A loop methionine, with a proline and a phenylalanine just before it, distinguished the site studied on cobalt-precorrin-2 C(20)-methyltransferase from Salmonella typhimurium. The site consisted largely of loops and mixed hydrophobic surfaces with several basic side chains. Every structure and binding outcome described here was predicted by computation, and none was measured.

The target sequence was: MNGKLYALSTGPGAPDLITVRAARILGSLDILYAPAGRKGGDSLALSIVRDYLGEQTEVRCCHFPMSADGAEKEAVWNEVAAALTAEVEAGKQVGFITLGDAMLFSTWIFLLQRIGCPEWLEIVPGVTSFAAIAARAKMPLAIERQSLAVISCTAPEAEIAQALQQHDSLVLMKVYGRFARIKALLAQAGLLECALMMSEATLPGEQCWRHLHEVNDDRPLPYFSTILVNKQWEYAE

The starting design, a minibinder of 66 residues, was: MNKADEKVFKAMKQVFKDLSDKETEELMEEMLEYLEKKGKELDPNSQEDLEEFLDDAGEYGYGGLN

Modelled complex:
Amino acid sequence: MNGKLYALSTGPGAPDLITVRAARILGSLDILYAPAGRKGGDSLALSIVRDYLGEQTEVRCCHFPMSADGAEKEAVWNEVAAALTAEVEAGKQVGFITLGDAMLFSTWIFLLQRIGCPEWLEIVPGVTSFAAIAARAKMPLAIERQSLAVISCTAPEAEIAQALQQHDSLVLMKVYGRFARIKALLAQAGLLECALMMSEATLPGEQCWRHLHEVNDDRPLPYFSTILVNKQWEYAE
Amino acid sequence: MNKADEKVFKAMKQVFKDLSDKETEELMEEMLEYLEKKGKELDPNSQEDLEEFLDDAGEYGYGGLN
Repeated sequence: MNGKLYALSTGPGAPDLITVRAARILGSLDILYAPAGRKGGDSLALSIVRDYLGEQTEVRCCHFPMSADGAEKEAVWNEVAAALTAEVEAGKQVGFITLGDAMLFSTWIFLLQRIGCPEWLEIVPGVTSFAAIAARAKMPLAIERQSLAVISCTAPEAEIAQALQQHDSLVLMKVYGRFARIKALLAQAGLLECALMMSEATLPGEQCWRHLHEVNDDRPLPYFSTILVNKQWEYAE
Repeated sequence: MNKADEKVFKAMKQVFKDLSDKETEELMEEMLEYLEKKGKELDPNSQEDLEEFLDDAGEYGYGGLN
């Protein structure tokens, strides 16, 4: 009899923003696969869930392949998928954790592409960083007929500029080393005053800038830096 | 650590706030070894090269975006 594989979303960073379902499942796992991109180190995702794990849960660090080599990347993900499948076929309760929501900008999606949609797979959704940012900043994402675009700033600038024109609200992720360019795009679109930025939302290093013109173009920013734009939202400071 | 590596290390420390200096150096060494094995070079004065390196390091270390 097959066990189950759970893709478990851990949320934006704060351990209490994990879902009750994810927390319950974490307590019952035989094996947890945690993404660990570095040798022997704990991932951020693992640190978020550590207090929810059962004492008997075996933690296995899973190295994500680098993005640069399609053939090597494919071989590594096939190997990970095979290992997960073998444990499930042995009757184990197996988890794979990922930050935020498993179905959005996660390396879990590469595994999903390999394993498909077997009956023994359950995907547990999570709180995305931008949902947490909107709540913490008290700036809604969208209401009524408004549109929302969620964009990684690795996209070409022309595409970002076009999205800024086409949507009522935007989430711009992976800003960090791109801040000066993104700030310039916002200024050119007349949207600088409709935008705020939050870094490391729900983590100890969380910072928020409600007035981007006051943020130096060369300000160093951490990896989890996101800009929200809401053209229609007016509020008192 | 040479001057080029120092620039990469400094950029990584500013981007990956949850890493200690030791963890940052270890990740940097892993990433640079990977690039060397693939016959690629990182120009730390190229903004495009550094951004791509940092994007890759984040995906390698975090497994995606939160």

The binder comprised three helices and a short C-terminal tail. Each variant was made from, and compared with, the best design up to that point, termed the parent sequence. Throughout, substituted residues belong to the binder, and the partners they touched belong to the target.

The first variant carried glutamate in place of Gly61, in the third helix, and proline in place of Leu65, in the tail. The glycine had only grazed Gly37 and Ser43, whereas the leucine had rested against Phe105, Met173, Lys174 and Tyr223. This variant was predicted to bind better and became the parent sequence. Glu61 formed a salt bridge with Arg38, while the proline retained the packing except on Tyr223 and gave up a backbone hydrogen bond to Phe105. Either the charge pairing or a stiffer tail could have accounted for the gain.

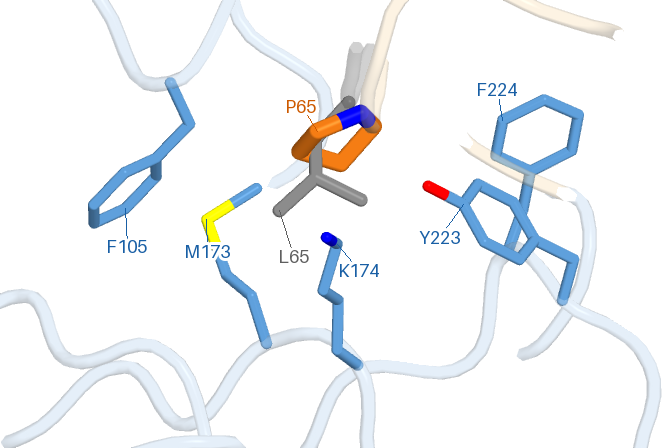
Proline (orange) in place of Leu65 (gray) is shown with target Phe105, Met173, Lys174, Tyr223 and Phe224 (blue). Only one of the repeated predictions is pictured each time, with dashes for its possible hydrogen bonds; the text goes by what most predictions agree on, which may be fewer bonds.

Histidine was next put in place of Lys17, which lay against Pro222 from the loop after the first helix. Applied to the parent sequence, the substitution was computed to be about neutral for binding and was not retained. Histidine met the same proline, suggesting that this contact did not require lysine.

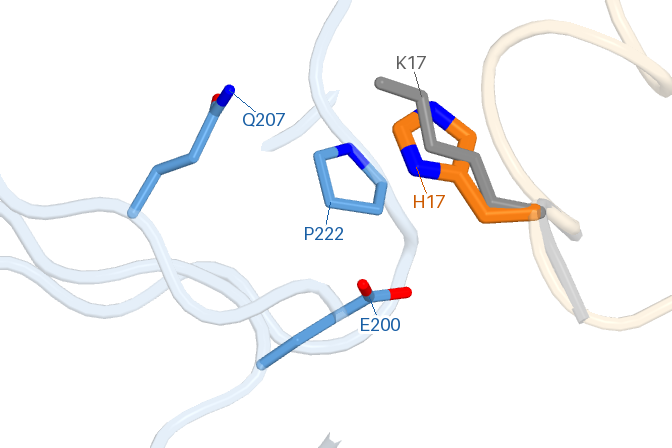
Histidine in place of Lys17 is shown with target Glu200, Gln207 and Pro222.

Alanine in place of Glu61 was combined with glutamine in place of Pro65, altering the partner of Arg38 and the residue lying on Phe105, Met173 and Lys174. The modelled interface bound worse, and the variant was discarded. Alanine lost the salt bridge, and glutamine moved to another surface, hydrogen bonding with Ser43, Leu44, Ala45, Thr98 and Leu99. These polar contacts apparently did not repay the losses, although the two substitutions could not be judged separately.

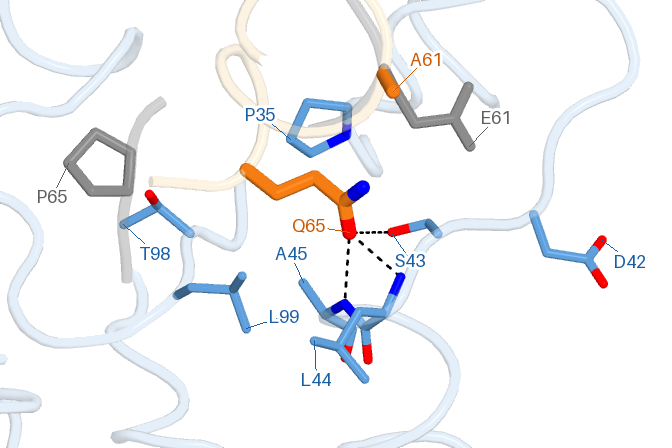
Glutamine in place of Pro65 and alanine in place of Glu61 appear near target Ser43, Leu44 and Leu99, with the old binder superimposed on the new pose.

Another variant had aspartate in place of Glu26, a second-helix partner of Arg38, and tyrosine in place of Glu59, which skimmed Tyr223 from the third helix. Put simply, the pair was predicted to make the binder hold far less tightly, and it was rejected. No reliable placement on the target emerged, so contacts could not explain the result.

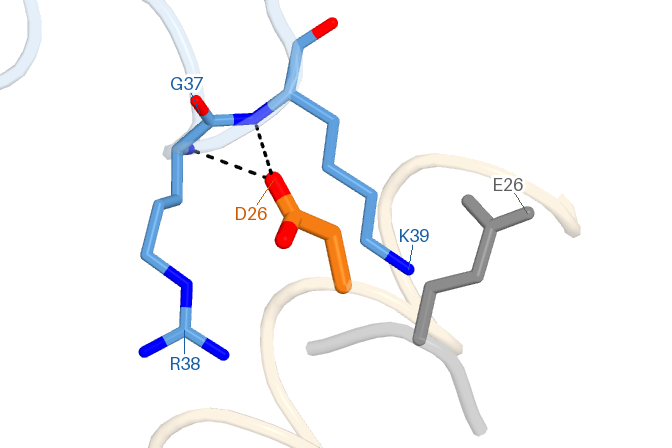
Aspartate in place of Glu26 is shown with target Gly37, Arg38 and Lys39.

Isoleucine was then tried in place of Tyr60, a third-helix residue that had covered target Gly37, Arg38, Pro65 and Met66 and hydrogen bonded to the Gly37 backbone. Its effect was to boost predicted binding, and it was carried forward. Isoleucine settled on Met66, while binder Tyr34 gained a hydrogen bond to target Glu72 and binder Glu26 lost its salt bridge. A compact, branched hydrocarbon probably suited the flexible, nonpolar methionine better than the bulky phenol had.

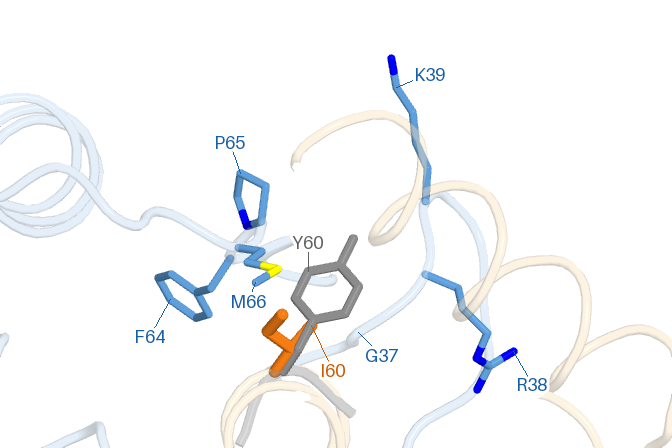
Isoleucine in place of Tyr60 is shown with target Gly37, Arg38, Pro65 and Met66.

In the tail, isoleucine was put in place of Gly64, which had made only glancing contact with Leu99, Phe105, Tyr223 and Phe224. The variant showed no real gain or loss in predicted binding, and the parent sequence stood. Isoleucine lodged against Lys174, Tyr223 and Phe224, but the binder's Pro65 left target Met173, so the added packing may have been offset by losses elsewhere.

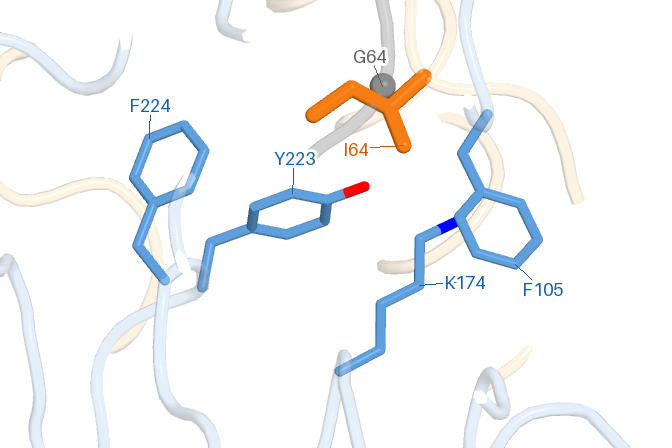
Isoleucine in place of Gly64 appears with target Phe105, Lys174, Tyr223 and Phe224.

Proline was introduced in place of the terminal Asn66, which had hydrogen bonded to Ser129 and the Pro12 backbone and leaned on Phe224. In the parent sequence, this substitution strongly disfavored predicted binding and was dropped. Proline kept backbone bonds to Ser129 and touched Leu99 and Phe224, but lost Pro12 and the side-chain hydrogen bonds. Those losses, or the restraint that the ring imposed on the terminus, may have been responsible.

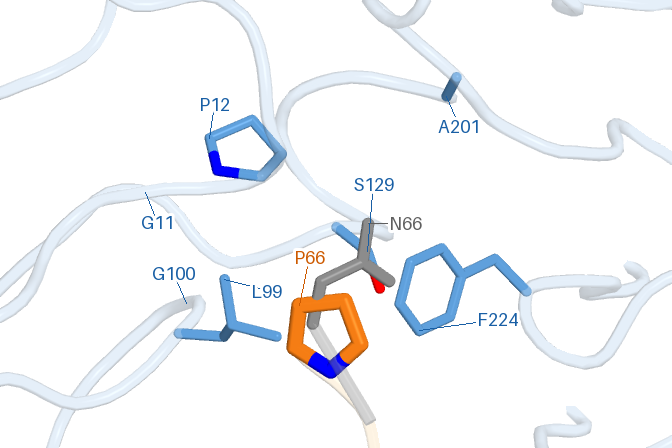
Proline in place of Asn66 is shown with target Pro12, Leu99, Ser129 and Phe224.

The third helix next received valine in place of Asp55 and threonine in place of Glu59. The aspartate had bonded to Tyr176 and paired with Arg178, and the glutamate now lay against Thr107. The resulting interface was computed to bind far worse, and neither substitution was kept. The binder shifted, with valine against Gly177 and threonine scarcely reaching Tyr176. Removing an acid beside Arg178 was a plausible cause, as was placing two beta-branched residues in a helix.

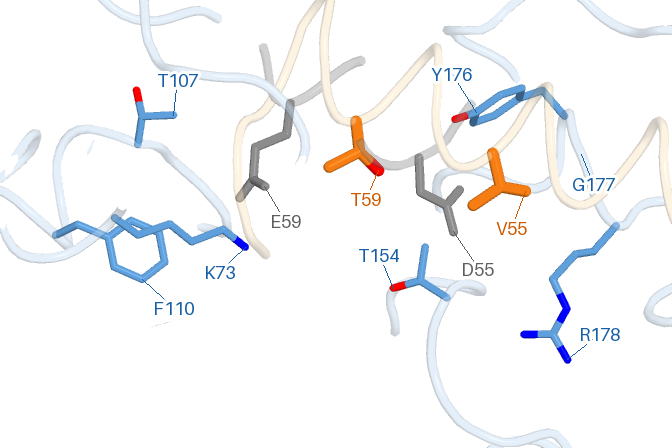
Valine in place of Asp55 and threonine in place of Glu59 appear with target Thr107, Tyr176, Gly177 and Arg178.

Asparagine was tested in place of Lys17, the neighbor of target Pro222. The binder was expected to hold about as tightly as before, so lysine remained. Asparagine exchanged the proline contact for a hydrogen bond to Glu200, which, together with the histidine result, suggested a permissive position.

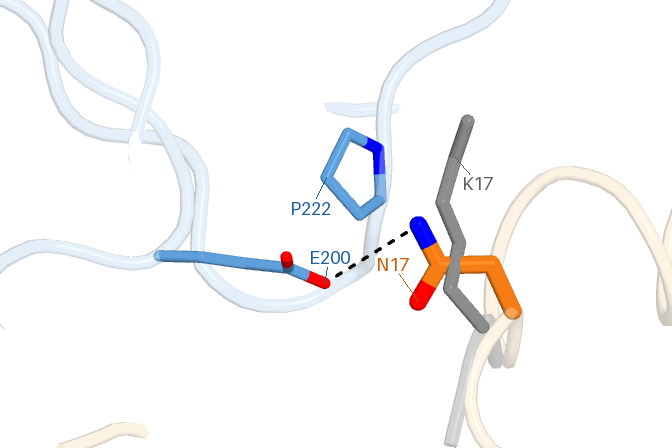
Asparagine in place of Lys17 is shown with target Glu200 and Pro222.

Tyrosine in place of Pro65 was paired with proline in place of Asn66. The former residue had lain on Phe105, Met173 and Lys174, and the latter on Pro12, Ser129 and Phe224. Together the substitutions reduced predicted binding and were set aside. Tyrosine hydrogen bonded to the backbones of Phe105, Lys174, Tyr223 and Ser225, while the terminal proline again lacked Pro12. Because the decline was smaller than with that proline alone, tyrosine may have partly compensated in this setting.

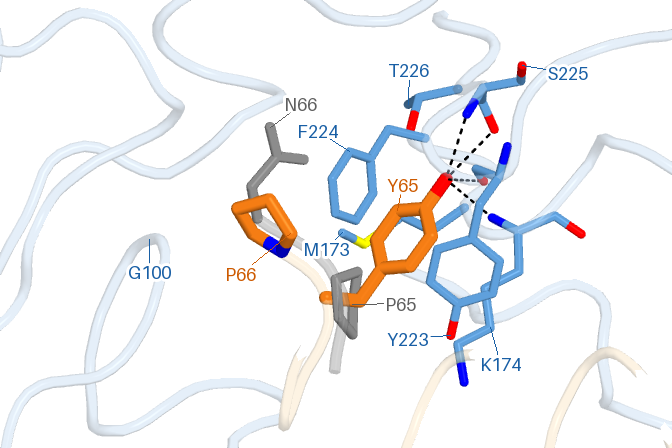
Tyrosine in place of Pro65 and proline in place of Asn66 appear with target Met173, Lys174, Tyr223 and Phe224.

A triple variant carried threonine in place of Glu23, glutamate in place of Ile60 and tryptophan in place of Gly64. Glu23, in the second helix, had touched Arg38, Ile60 had rested on Met66, and the glycine had made little contact. The variant was predicted to bind far worse and was dropped. Threonine lost touch with the target, glutamate paired with Arg38, and tryptophan reached Phe105, Ser152, Thr154 and Lys174. The binder moved, breaking the backbone bond between its Val15 and target Tyr223. Charge beside the methionine or excess bulk in the tail could have displaced it.

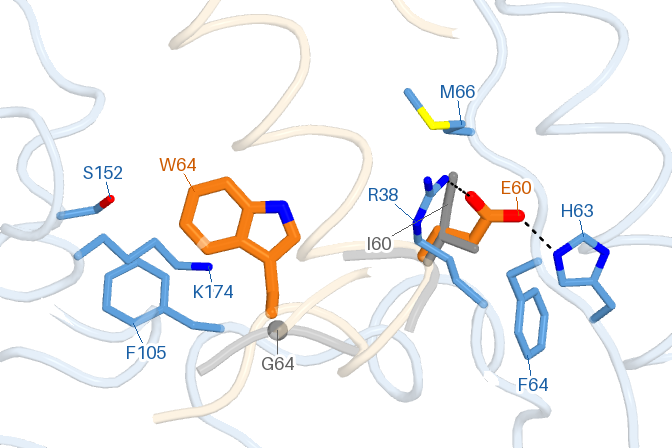
Glutamate in place of Ile60 and tryptophan in place of Gly64 appear with target Arg38, Met66, Phe105 and Lys174.

Methionine was put in place of Lys40, which brushed Ala68 from the loop after the second helix. Applied to the parent sequence, it was essentially neutral for modelled binding and was not adopted. Methionine made the same marginal contact, so the position probably lay too far out to matter.

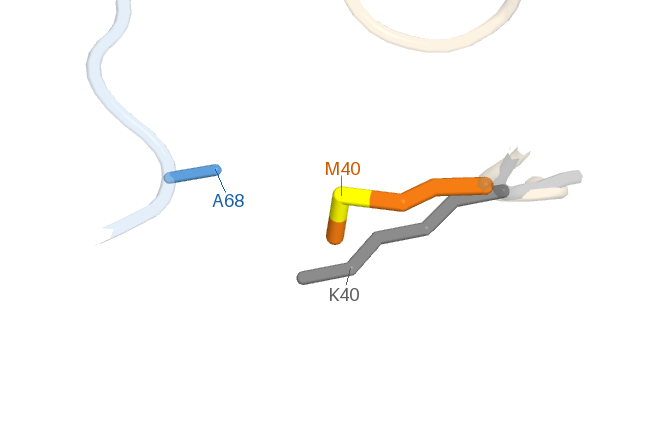
Methionine in place of Lys40 is shown with target Ala68.

Histidine in place of Asp18, in the loop after the first helix, was combined with glutamine in place of Glu23 and aspartate in place of Glu26. Asp18 had hardly reached Leu44, while Glu23 lay against Arg38 and Glu26 only grazed it. This interface was predicted to bind slightly better, and the variant became the parent sequence. Histidine packed against Leu44, Gln23 skimmed Asp42, and Asp26 had no lasting partner, while binder Glu61 lost its salt bridge. A ring may have suited the leucine better than a carboxylate, although its contribution was not isolated. The tolerance of Asp26 also pointed to Tyr59 as the likelier cause of their earlier joint failure.

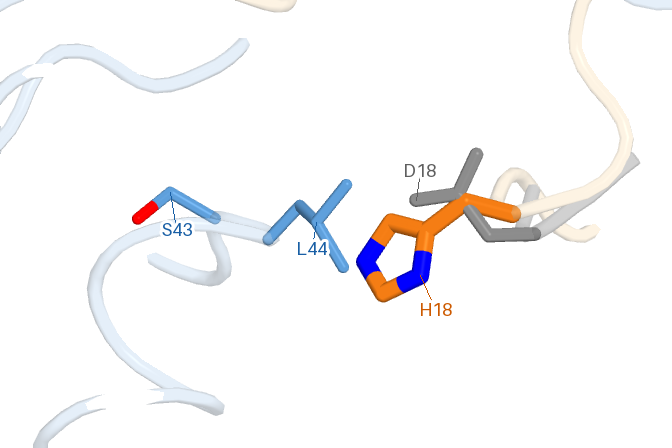
Histidine in place of Asp18 is shown with target Ser43 and Leu44.

Threonine in place of Asn2, which had no steady partner, accompanied tyrosine in place of Pro65, still seated on Phe105, Met173 and Lys174. In short, the binder was expected to hold less tightly, and the variant was rejected. Thr2 stayed free, but tyrosine occupied the surface of Pro12, Leu99, Ser129 and Phe224, and binder Asn66 lost its hold on Pro12. The larger ring appeared to compete with its own neighbor.

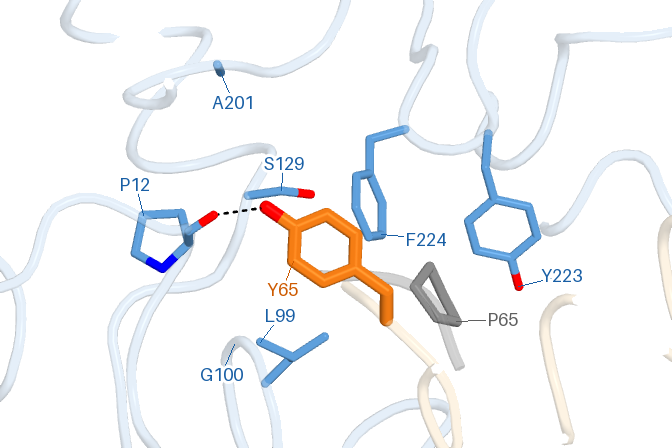
Tyrosine in place of Pro65 appears with target Pro12, Leu99, Ser129 and Phe224.

Proline in place of Asn66 was examined again in the updated parent sequence, where asparagine still engaged Pro12, Ser129 and Phe224. Its effect was to reduce computed binding, and asparagine was retained. As before, the backbone bonds to Ser129 survived and the Pro12 contact did not, consistent with a ring poorly suited to this terminus.

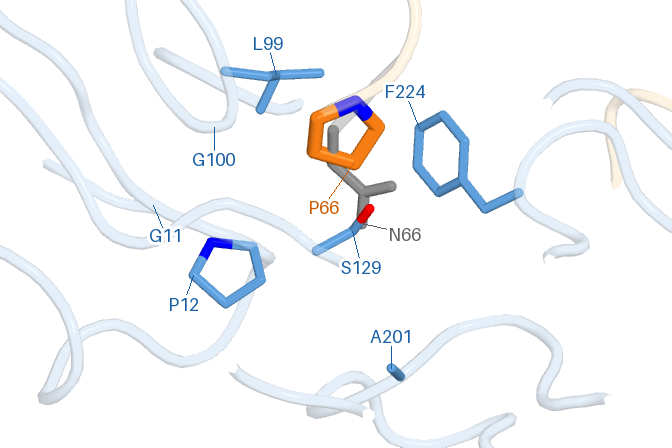
Proline in place of Asn66 appears among target Pro12, Leu99, Ser129 and Phe224.

Asparagine in place of Glu51 was combined with glutamine in place of Gly63 and alanine in place of Asn66. From the third helix, Glu51 had paired with Arg178 and Arg181; in the tail, Gly63 had bonded to the Thr107 backbone, and Asn66 to Pro12 and Ser129. The variant brought no clear predicted gain or loss and was not adopted. Asn51 bonded to the Gly177 backbone, Gln63 added packing on Pro35, Phe64 and Thr107, and Ala66 kept Phe224 and a backbone bond to Ser129. Either the new contacts offset the losses, or the earlier penalties at position 66 owed more to proline than to the missing amide.

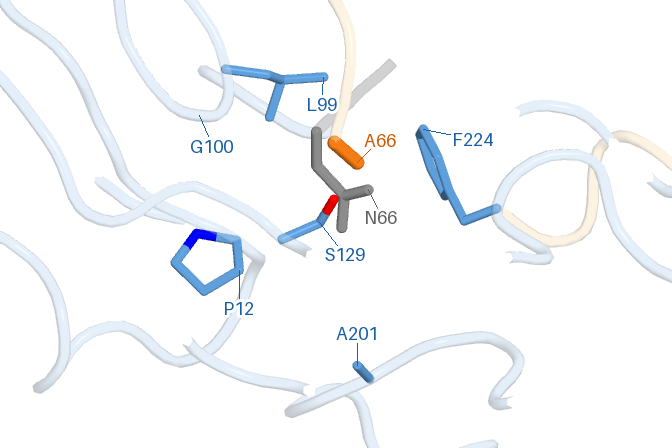
Alanine in place of Asn66 is shown with target Pro12, Ser129 and Phe224.

The best design overall thus carried His18, Gln23, Asp26, Ile60, Glu61 and Pro65. It had a confidently modelled interface and was predicted to bind far better than the starting design.

Its sequence was: MNKADEKVFKAMKQVFKHLSDKQTEDLMEEMLEYLEKKGKELDPNSQEDLEEFLDDAGEIEYGGPN

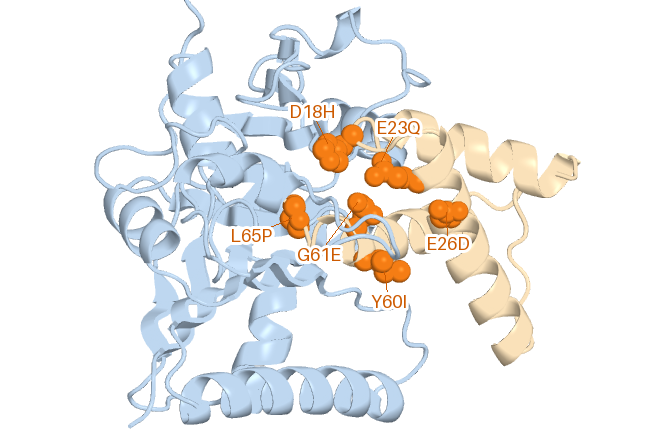
The final complex is shown with the target in pale blue, the binder in pale orange and the side chains that differ from the start as orange spheres.

Taken together, the predictions favored hydrophobic packing around target Met66, supplied by binder Met31, Leu35 and a compact aliphatic residue at position 60, the only improvement traced to a single substitution. Binder Val15, Phe16 and Tyr62 covered target Tyr223, although they were never varied. Complementary charges flanked this packing, with binder Glu51 and Asp55 facing target Arg178, binder Glu30 facing Arg38 and binder Lys38 facing Glu72, whereas the salt bridge from Glu61 appeared dispensable. In the tail, the favored arrangement had a backbone bond from position 63 to target Thr107, proline at 65 against Phe105, Met173 and Lys174, and a small residue such as asparagine at 66 beside Ser129. Binder positions 17 and 40 were tolerant, and histidine at 18 was possibly helpful. The predictions argued most directly against proline at 66 and, from combined substitutions only, against glutamine or tyrosine at 65, glutamate at 60 with tryptophan at 64, and replacement of the acids at 55 and 59.